# Design review: a minibinder against a bacterial toxin

The surface covered on the target, a bacterial toxin, was mostly a sheet of strands and their adjoining loops. It offered a hydrophobic patch bordered by tyrosines and histidines, with a helix bearing tryptophan and arginines to one side. The binder was a 65-residue design with three helices.

Target sequence: MKNFEWNEEKNKWLRERRDISFEEIAFYIENGGLLDTYKHPNQDRYHRQSIFVVRTDSYMYIVPYLEEESYYFLKTIIPHSRAKKRYSEGGK

Starting binder: QLSAEELIPEGSEEPDPNTLAFSITVISQIRFGLNKEEGKAVYEQLEGKSNEEQLEIFAKMLEAN

In silico complex, binder last:
Amino acid sequence: MKNFEWNEEKNKWLRERRDISFEEIAFYIENGGLLDTYKHPNQDRYHRQSIFVVRTDSYMYIVPYLEEESYYFLKTIIPHSRAKKRYSEGGK
Amino acid sequence: QLSAEELIPEGSEEPDPNTLAFSITVISQIRFGLNKEEGKAVYEQLEGKSNEEQLEIFAKMLEAN
Repeated sequence: MKNFEWNEEKNKWLRERRDISFEEIAFYIENGGLLDTYKHPNQDRYHRQSIFVVRTDSYMYIVPYLEEESYYFLKTIIPHSRAKKRYSEGGK
Repeated sequence: QLSAEELIPEGSEEPDPNTLAFSITVISQIRFGLNKEEGKAVYEQLEGKSNEEQLEIFAKMLEAN
């Protein structure tokens, strides 16, 4: 797994407004919470853009990111649904 | 239910329209069980539109399903 990087100002906003941080997301990704990944539909223009689907104790999150050579740059954390919901992958 | 405030909260830097379109596409694929081709169609419907327009389209999708 590449290292994770992010904008710390955005991280502070997420802690204050969404009660979730990029550090927590990184922890869950590395500890069995990564449910799925989605590639961008336009691979010709946006092949480095993808989304992690991440389950935590509380929520399932959508986490858009950019894949670089040596790291994932995490853009934001979007709450999708409460963690109790079963996950069914969309027919990728 | 995911709302416009959760996607573009007041006081946050707005996502670029492409990131928002991709995010809505994935949310829709998961929520409605869309296959790859259906997901790409959602993305194409959103591509090139403003954040506000995309959120309006998403809200209509939620009402229809």

All structures and binding outcomes here were predicted, with no affinity measurements behind them.

In the starting model, the binder's second helix laid Phe22, Val26 and Ile30 across the sheet around target Tyr38 and Ile51. The first helix reached target Trp13, Arg18 and Ile78, and the third met target His40 and Pro41. Each mutant was made from, and compared with, the best design so far, called the parent sequence.

## The central sheet and its bordering loops

L7F/V26R replaced binder Leu7, which lay against target Ile78, and binder Val26, which rested on target Tyr38 and Ile51. The predicted effect on binding was strongly unfavorable. The mutant could not be placed reliably on the target. Burying a long, charged arginine in the hydrophobic patch was a plausible cause, although neither replacement was tested alone.

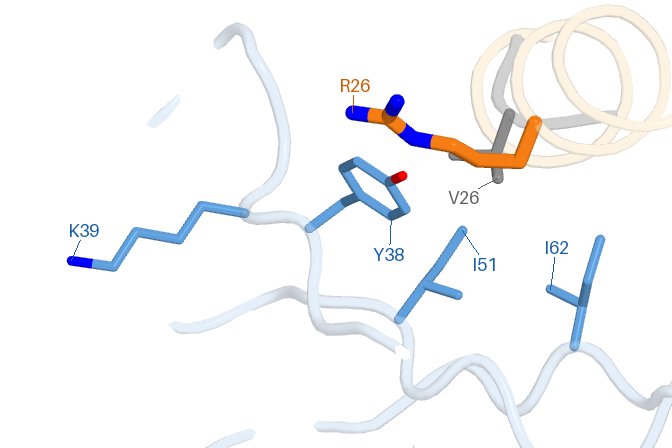
V26R near target Tyr38, Lys39, Ile51 and Ile62, with the old side chain gray, the new one orange and target residues blue. In every panel, a dashed line is a polar contact in that particular model; the text counts only contacts that most of the models share.

I27H/G33K changed binder Ile27, which touched target His80, and binder Gly33, which had no stable partner. This mutant roughly matched the parent sequence in predicted binding. The new histidine still met target His80, while the lysine only grazed target Ser88, suggesting some latitude at both positions.

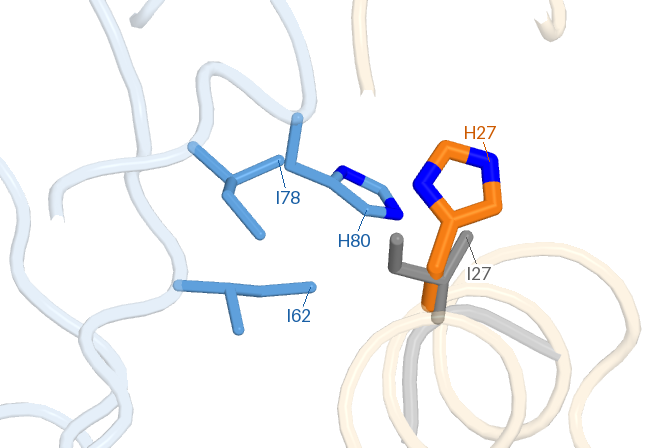
I27H beside target Ile62, Ile78 and His80.

F22Q removed a binder ring nestled against target Tyr38 through Pro41 and Gln49 through Ile51. Modelled binding was impaired. Glutamine retained target His40 and Ile51 and hydrogen-bonded to the Gln49 backbone, but that bond apparently could not compensate for the ring's broad packing.

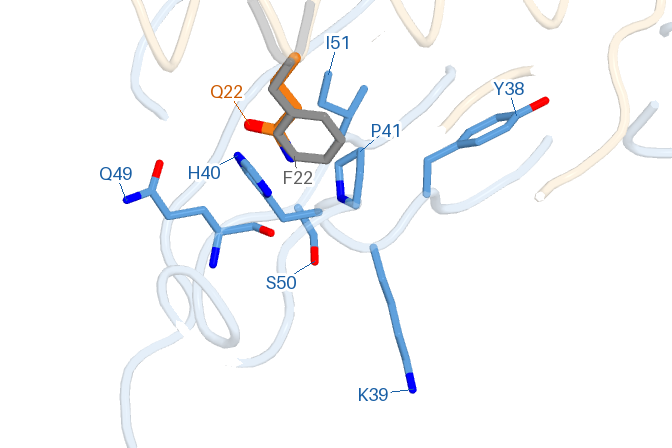
F22Q among target Tyr38, His40, Pro41, Gln49 and Ile51.

Y43L/E47D altered binder Tyr43, which covered target His40 and Pro41, and binder Glu47, which brushed target Asn42. Introducing the pair sharply lowered predicted affinity. Leucine reached only target Pro41, and aspartate made no lasting contact. Loss of the aromatic ring against target His40 was a likely contributor.

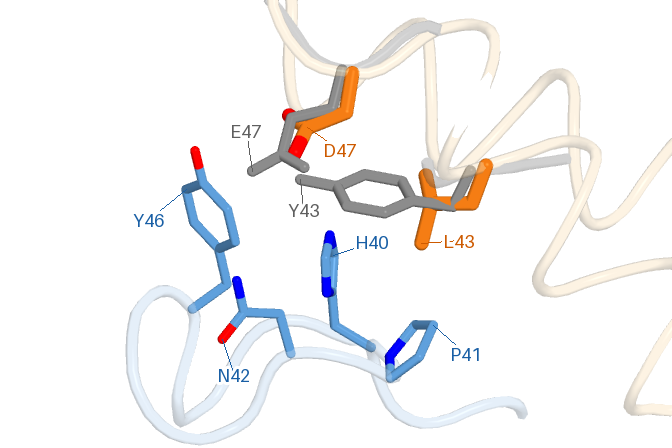
Y43L/E47D beside target His40, Pro41, Asn42 and Tyr46.

V26M lengthened the binder side chain seated on target Tyr38 and Ile51. On its own, this replacement greatly impaired computed binding. Methionine kept both partners, but binder Phe22 lost target Tyr38, and contacts with target Tyr87 and Gly91 disappeared. Together with the arginine mutant, this suggested a site with room only for a compact side chain.

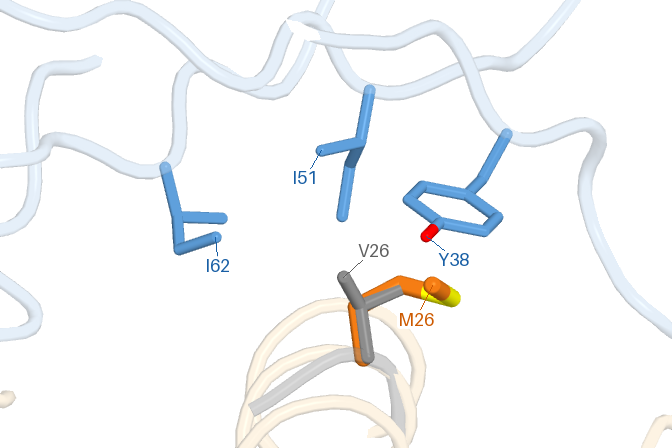
V26M against target Tyr38, Ile51 and Ile62.

N35H/Y43A replaced binder Asn35, in glancing contact with target Gly91, and the binder tyrosine over target His40 and Pro41. The effect on predicted binding was strongly negative. Histidine found no steady partner, and alanine touched only target Pro41. This again implicated the missing ring, without isolating it.

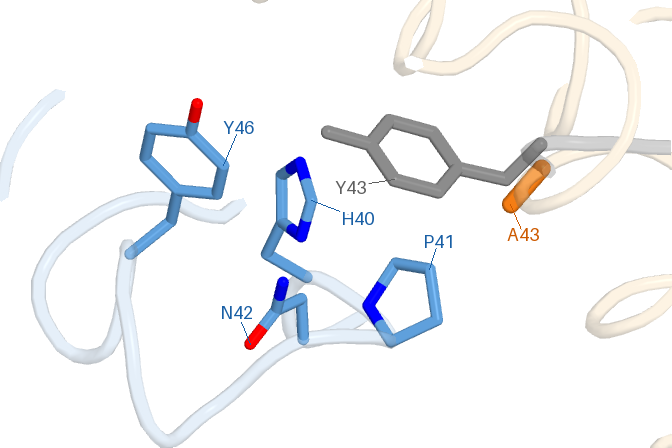
Y43A near target His40, Pro41, Asn42 and Tyr46.

Q29M/L34G changed binder Gln29, which leaned on target Tyr38, and binder Leu34, whose backbone hydrogen-bonded to that of target Gly91. The computed effect on binding was unfavorable. Methionine maintained the tyrosine contact, but the backbone bond vanished and binder Lys36 left target Lys92. Glycine may have made the binder's loop too flexible.

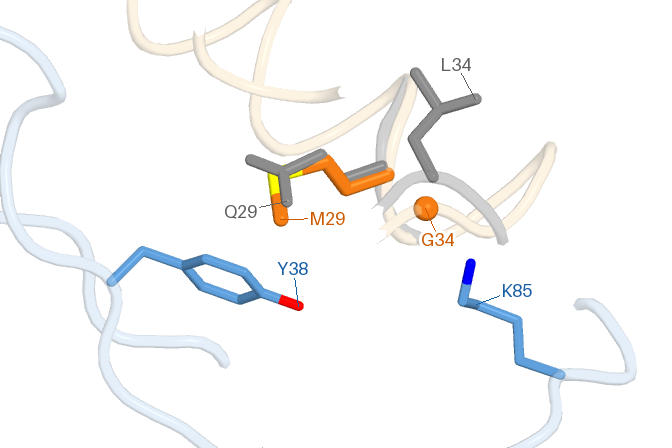
Q29M/L34G with target Tyr38 and Lys85.

N18P replaced binder Asn18, which hydrogen-bonded to target His40 and Gln49 and lay against His40 and Tyr46. The mutant underperformed the parent sequence in predicted binding. Proline kept target Tyr46 and had a backbone hydrogen bond with His40, but lacked the side-chain amide that probably suited this polar edge.

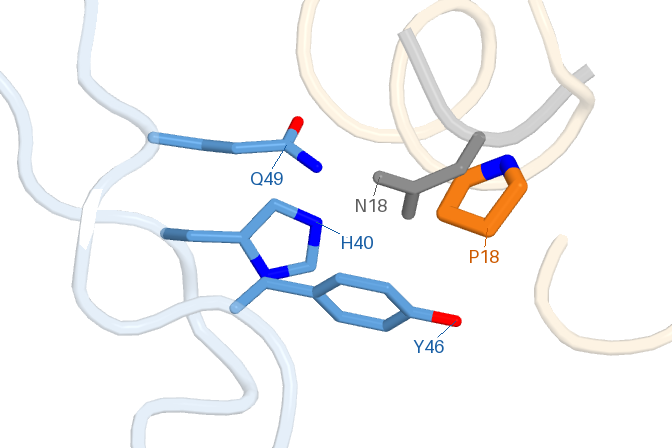
N18P beside target His40, Tyr46 and Gln49.

S23Y enlarged binder Ser23, which only skimmed target Ile51, Pro64 and Ile78. Predicted binding was essentially preserved. Tyrosine settled against target Ile51 and Pro64 and hydrogen-bonded to Lys75, while binder Asn18 lost its side-chain hydrogen bonds. The gains and losses may have cancelled.

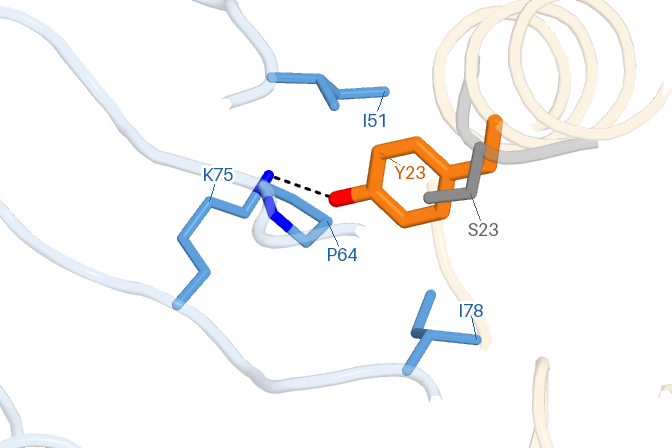
S23Y among target Ile51, Pro64, Lys75 and Ile78.

I27F/Y43G changed the binder isoleucine at target His80 and the binder tyrosine at target His40 and Pro41. Introducing both lowered predicted affinity. Phenylalanine added target Ile62 and a backbone hydrogen bond with His80, whereas glycine lost hold of the target loop. The extra packing may explain why the penalty was milder than in the other mutants lacking binder Tyr43.

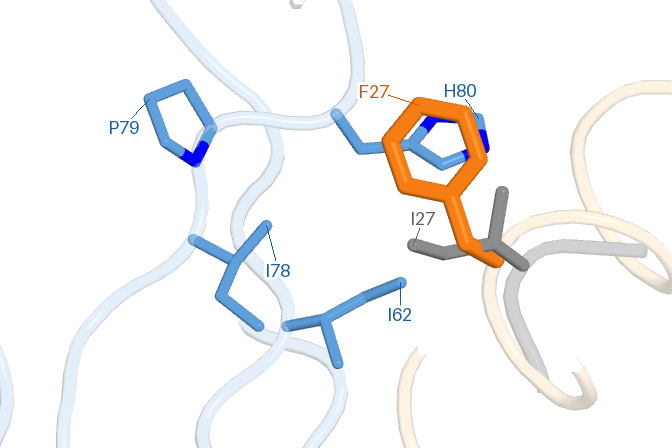
I27F near target Ile62, Ile78, Pro79 and His80.

## The first helix and the target's basic flank

G11L, still made on the starting design, added a side chain where binder Gly11 lightly touched target Trp13. This replacement improved modelled binding, and the mutant became the parent sequence. Leucine lay against target Ile78, and the pose shifted so that binder Leu2 engaged target Pro79, His80 and Arg82. Binder Glu6, Leu7 and Pro9 gave up their original contacts. New hydrophobic packing, perhaps helped by leucine's greater helix propensity, seemed to outweigh those losses.

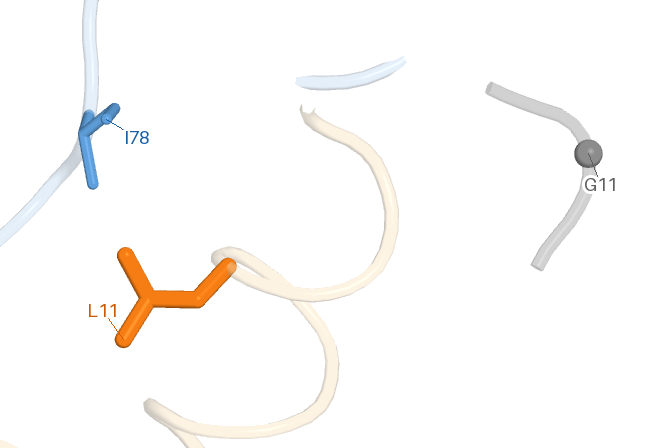
G11L beside target Ile78, with the old binder laid onto the new pose.

A4P replaced binder Ala4, which had no persistent contact with the target. The predicted effect on binding was neutral. Proline made none either, and was probably tolerated because the start of a helix accommodates its restricted backbone.

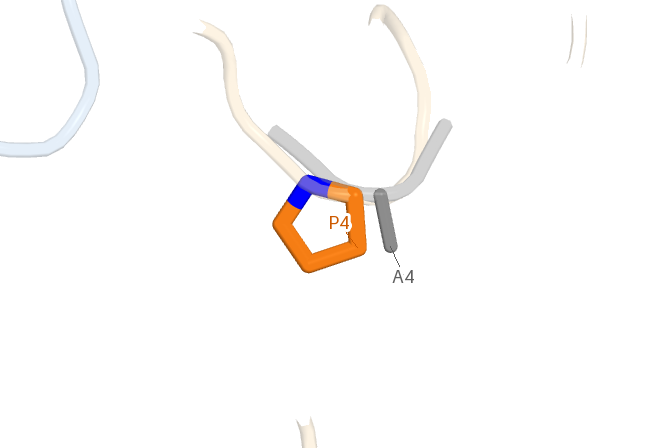
A4P, with no target residue close enough to be drawn.

E13D shortened binder Glu13, which in the new pose rested on target Trp13 and formed a salt bridge with Arg17. The computed effect on binding was essentially null. Aspartate kept target Trp13 and paired with Arg18 instead, while binder Glu14 lost its salt bridges. The charge pairings on this flank appeared adaptable.

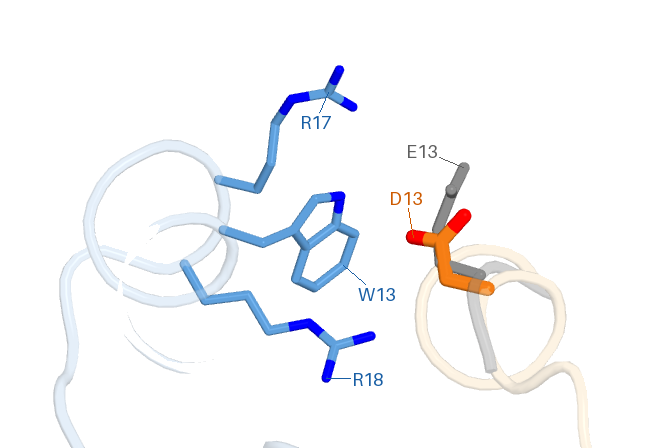
E13D beside target Trp13, Arg17 and Arg18.

E13F/Q29M replaced the same binder glutamate at target Trp13 and Arg17, along with the binder glutamine at target Tyr38. The mutant was predicted to bind about as well as the parent sequence. Phenylalanine lay against target Trp13 and Arg17, and methionine against Tyr38, so the salt bridge seemed replaceable. The result also made L34G the likelier culprit in Q29M/L34G, though the parent sequence differed.

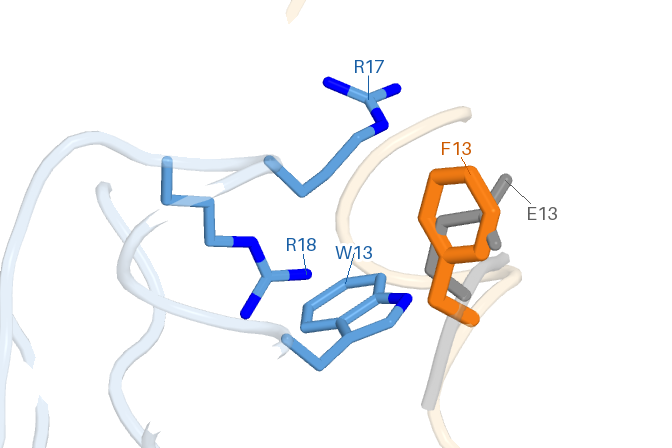
E13F beside target Trp13, Arg17 and Arg18.

E14Y/P15K changed binder Glu14, which formed salt bridges with target Lys10 and Arg18 and contacted Thr76 and Ile78, and binder Pro15, which grazed target Lys10. Modelled binding was preserved. Tyrosine kept the packing against target Thr76 and Ile78, and lysine had no stable partner. Binder Glu13 took over both salt bridges, possibly cushioning the change.

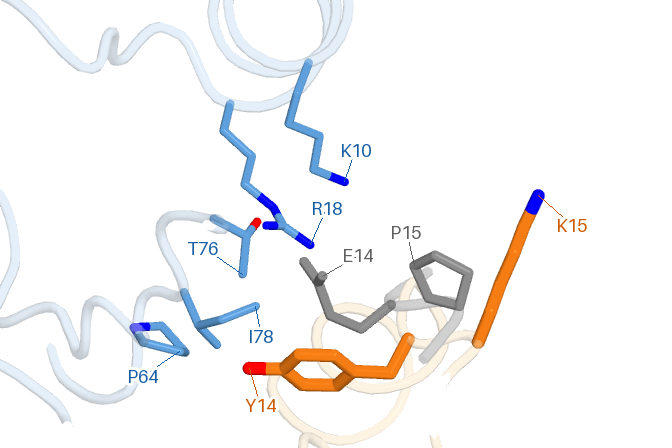
E14Y/P15K near target Lys10, Arg18, Thr76 and Ile78.

## Around the rim of the interface

D16T/Q29S altered binder Asp16, marginally in contact with target Lys75, and binder Gln29, on target Tyr38. Introducing the pair lowered predicted affinity. Threonine held no contact, serine scarcely reached target Tyr38, and binder Leu2 lost target His80 and Arg82. Since methionine had maintained the tyrosine contact, length may have mattered at binder position 29, but D16T could also have contributed.

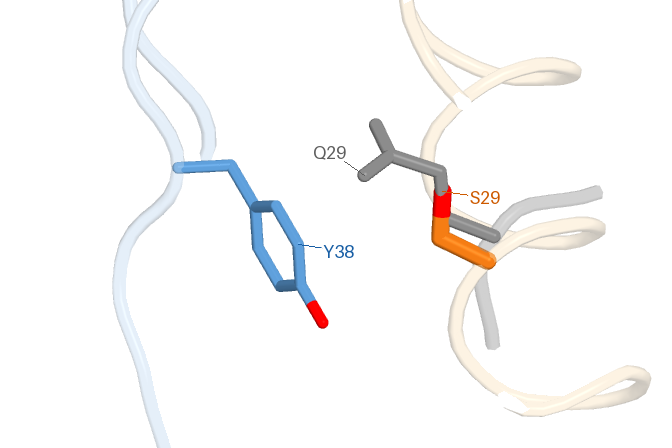
Q29S beside target Tyr38.

P9K/E10Y replaced binder Pro9, by then without a steady partner, and binder Glu10, which touched target Pro79 and held Arg18 through a salt bridge and a backbone hydrogen bond. Together the replacements improved computed binding, and both entered the parent sequence. Tyrosine kept the backbone bond and lay against target Arg18 and Pro79, while lysine stayed free of the target. Binder Leu2 gained target Ser81, and binder Leu7 gained target His80. Aromatic packing, removal of a proline from the helix, or both could have been responsible.

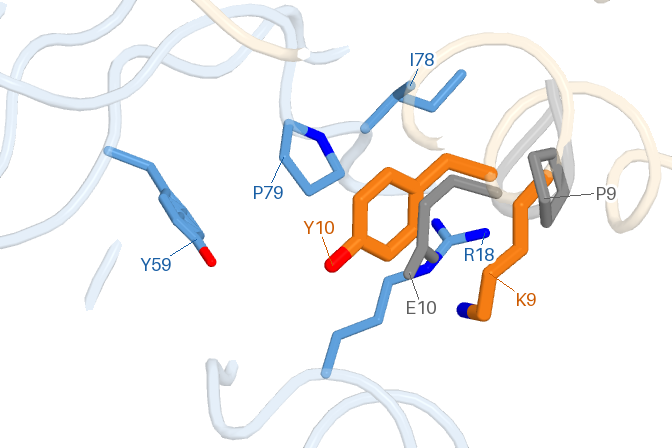
P9K/E10Y near target Arg18, Tyr59, Ile78 and Pro79.

R31L/K40F changed binder Arg31, which brushed target His80, and binder Lys40, which rested on target Pro41. The effect on predicted binding was neutral. Each new side chain repeated its predecessor's contact, suggesting that extra hydrophobicity there offered little.

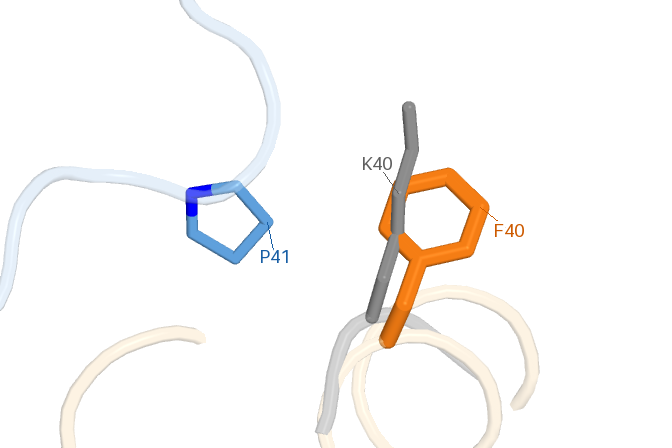
K40F beside target Pro41.

## The interface as a whole

The best design carried P9K/E10Y/G11L. It was predicted to bind far better than the starting design, with a confidently modelled interface.

Final binder: QLSAEELIKYLSEEPDPNTLAFSITVISQIRFGLNKEEGKAVYEQLEGKSNEEQLEIFAKMLEAN

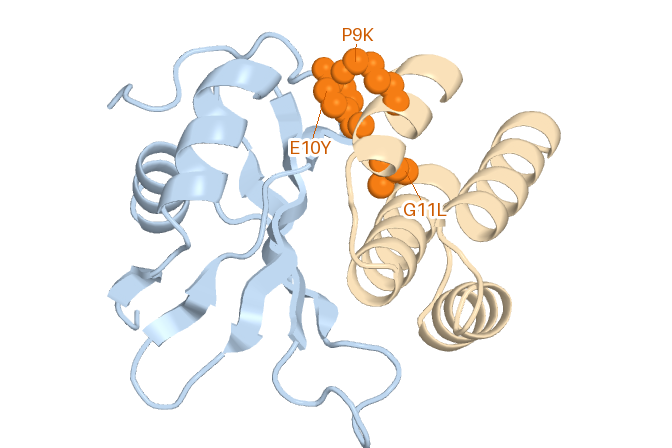
The final complex, with the target pale blue, the binder pale orange and side chains that differ from the start as orange spheres.

Over the target's sheet and loops, the predictions favored a binder with an aromatic ring at position 22, a compact hydrophobic residue at 26 and a hydrogen-bonding amide at 18. Paired replacements also supported tyrosine at 43 and a side chain at 29 long enough to reach target Tyr38. Binder Thr19 and Ile30 contacted this surface too, but were never varied.

Along the binder's first helix, the predictions favored leucine at 11 against target Ile78 and, together with lysine at 9, tyrosine at 10 against target Arg18 and Pro79. Individual salt bridges from binder positions 13 and 14 appeared dispensable. The models argued against long or charged residues at binder position 26, against removing the rings at 22 or 43, against proline at 18 and, less certainly, against glycine at 34.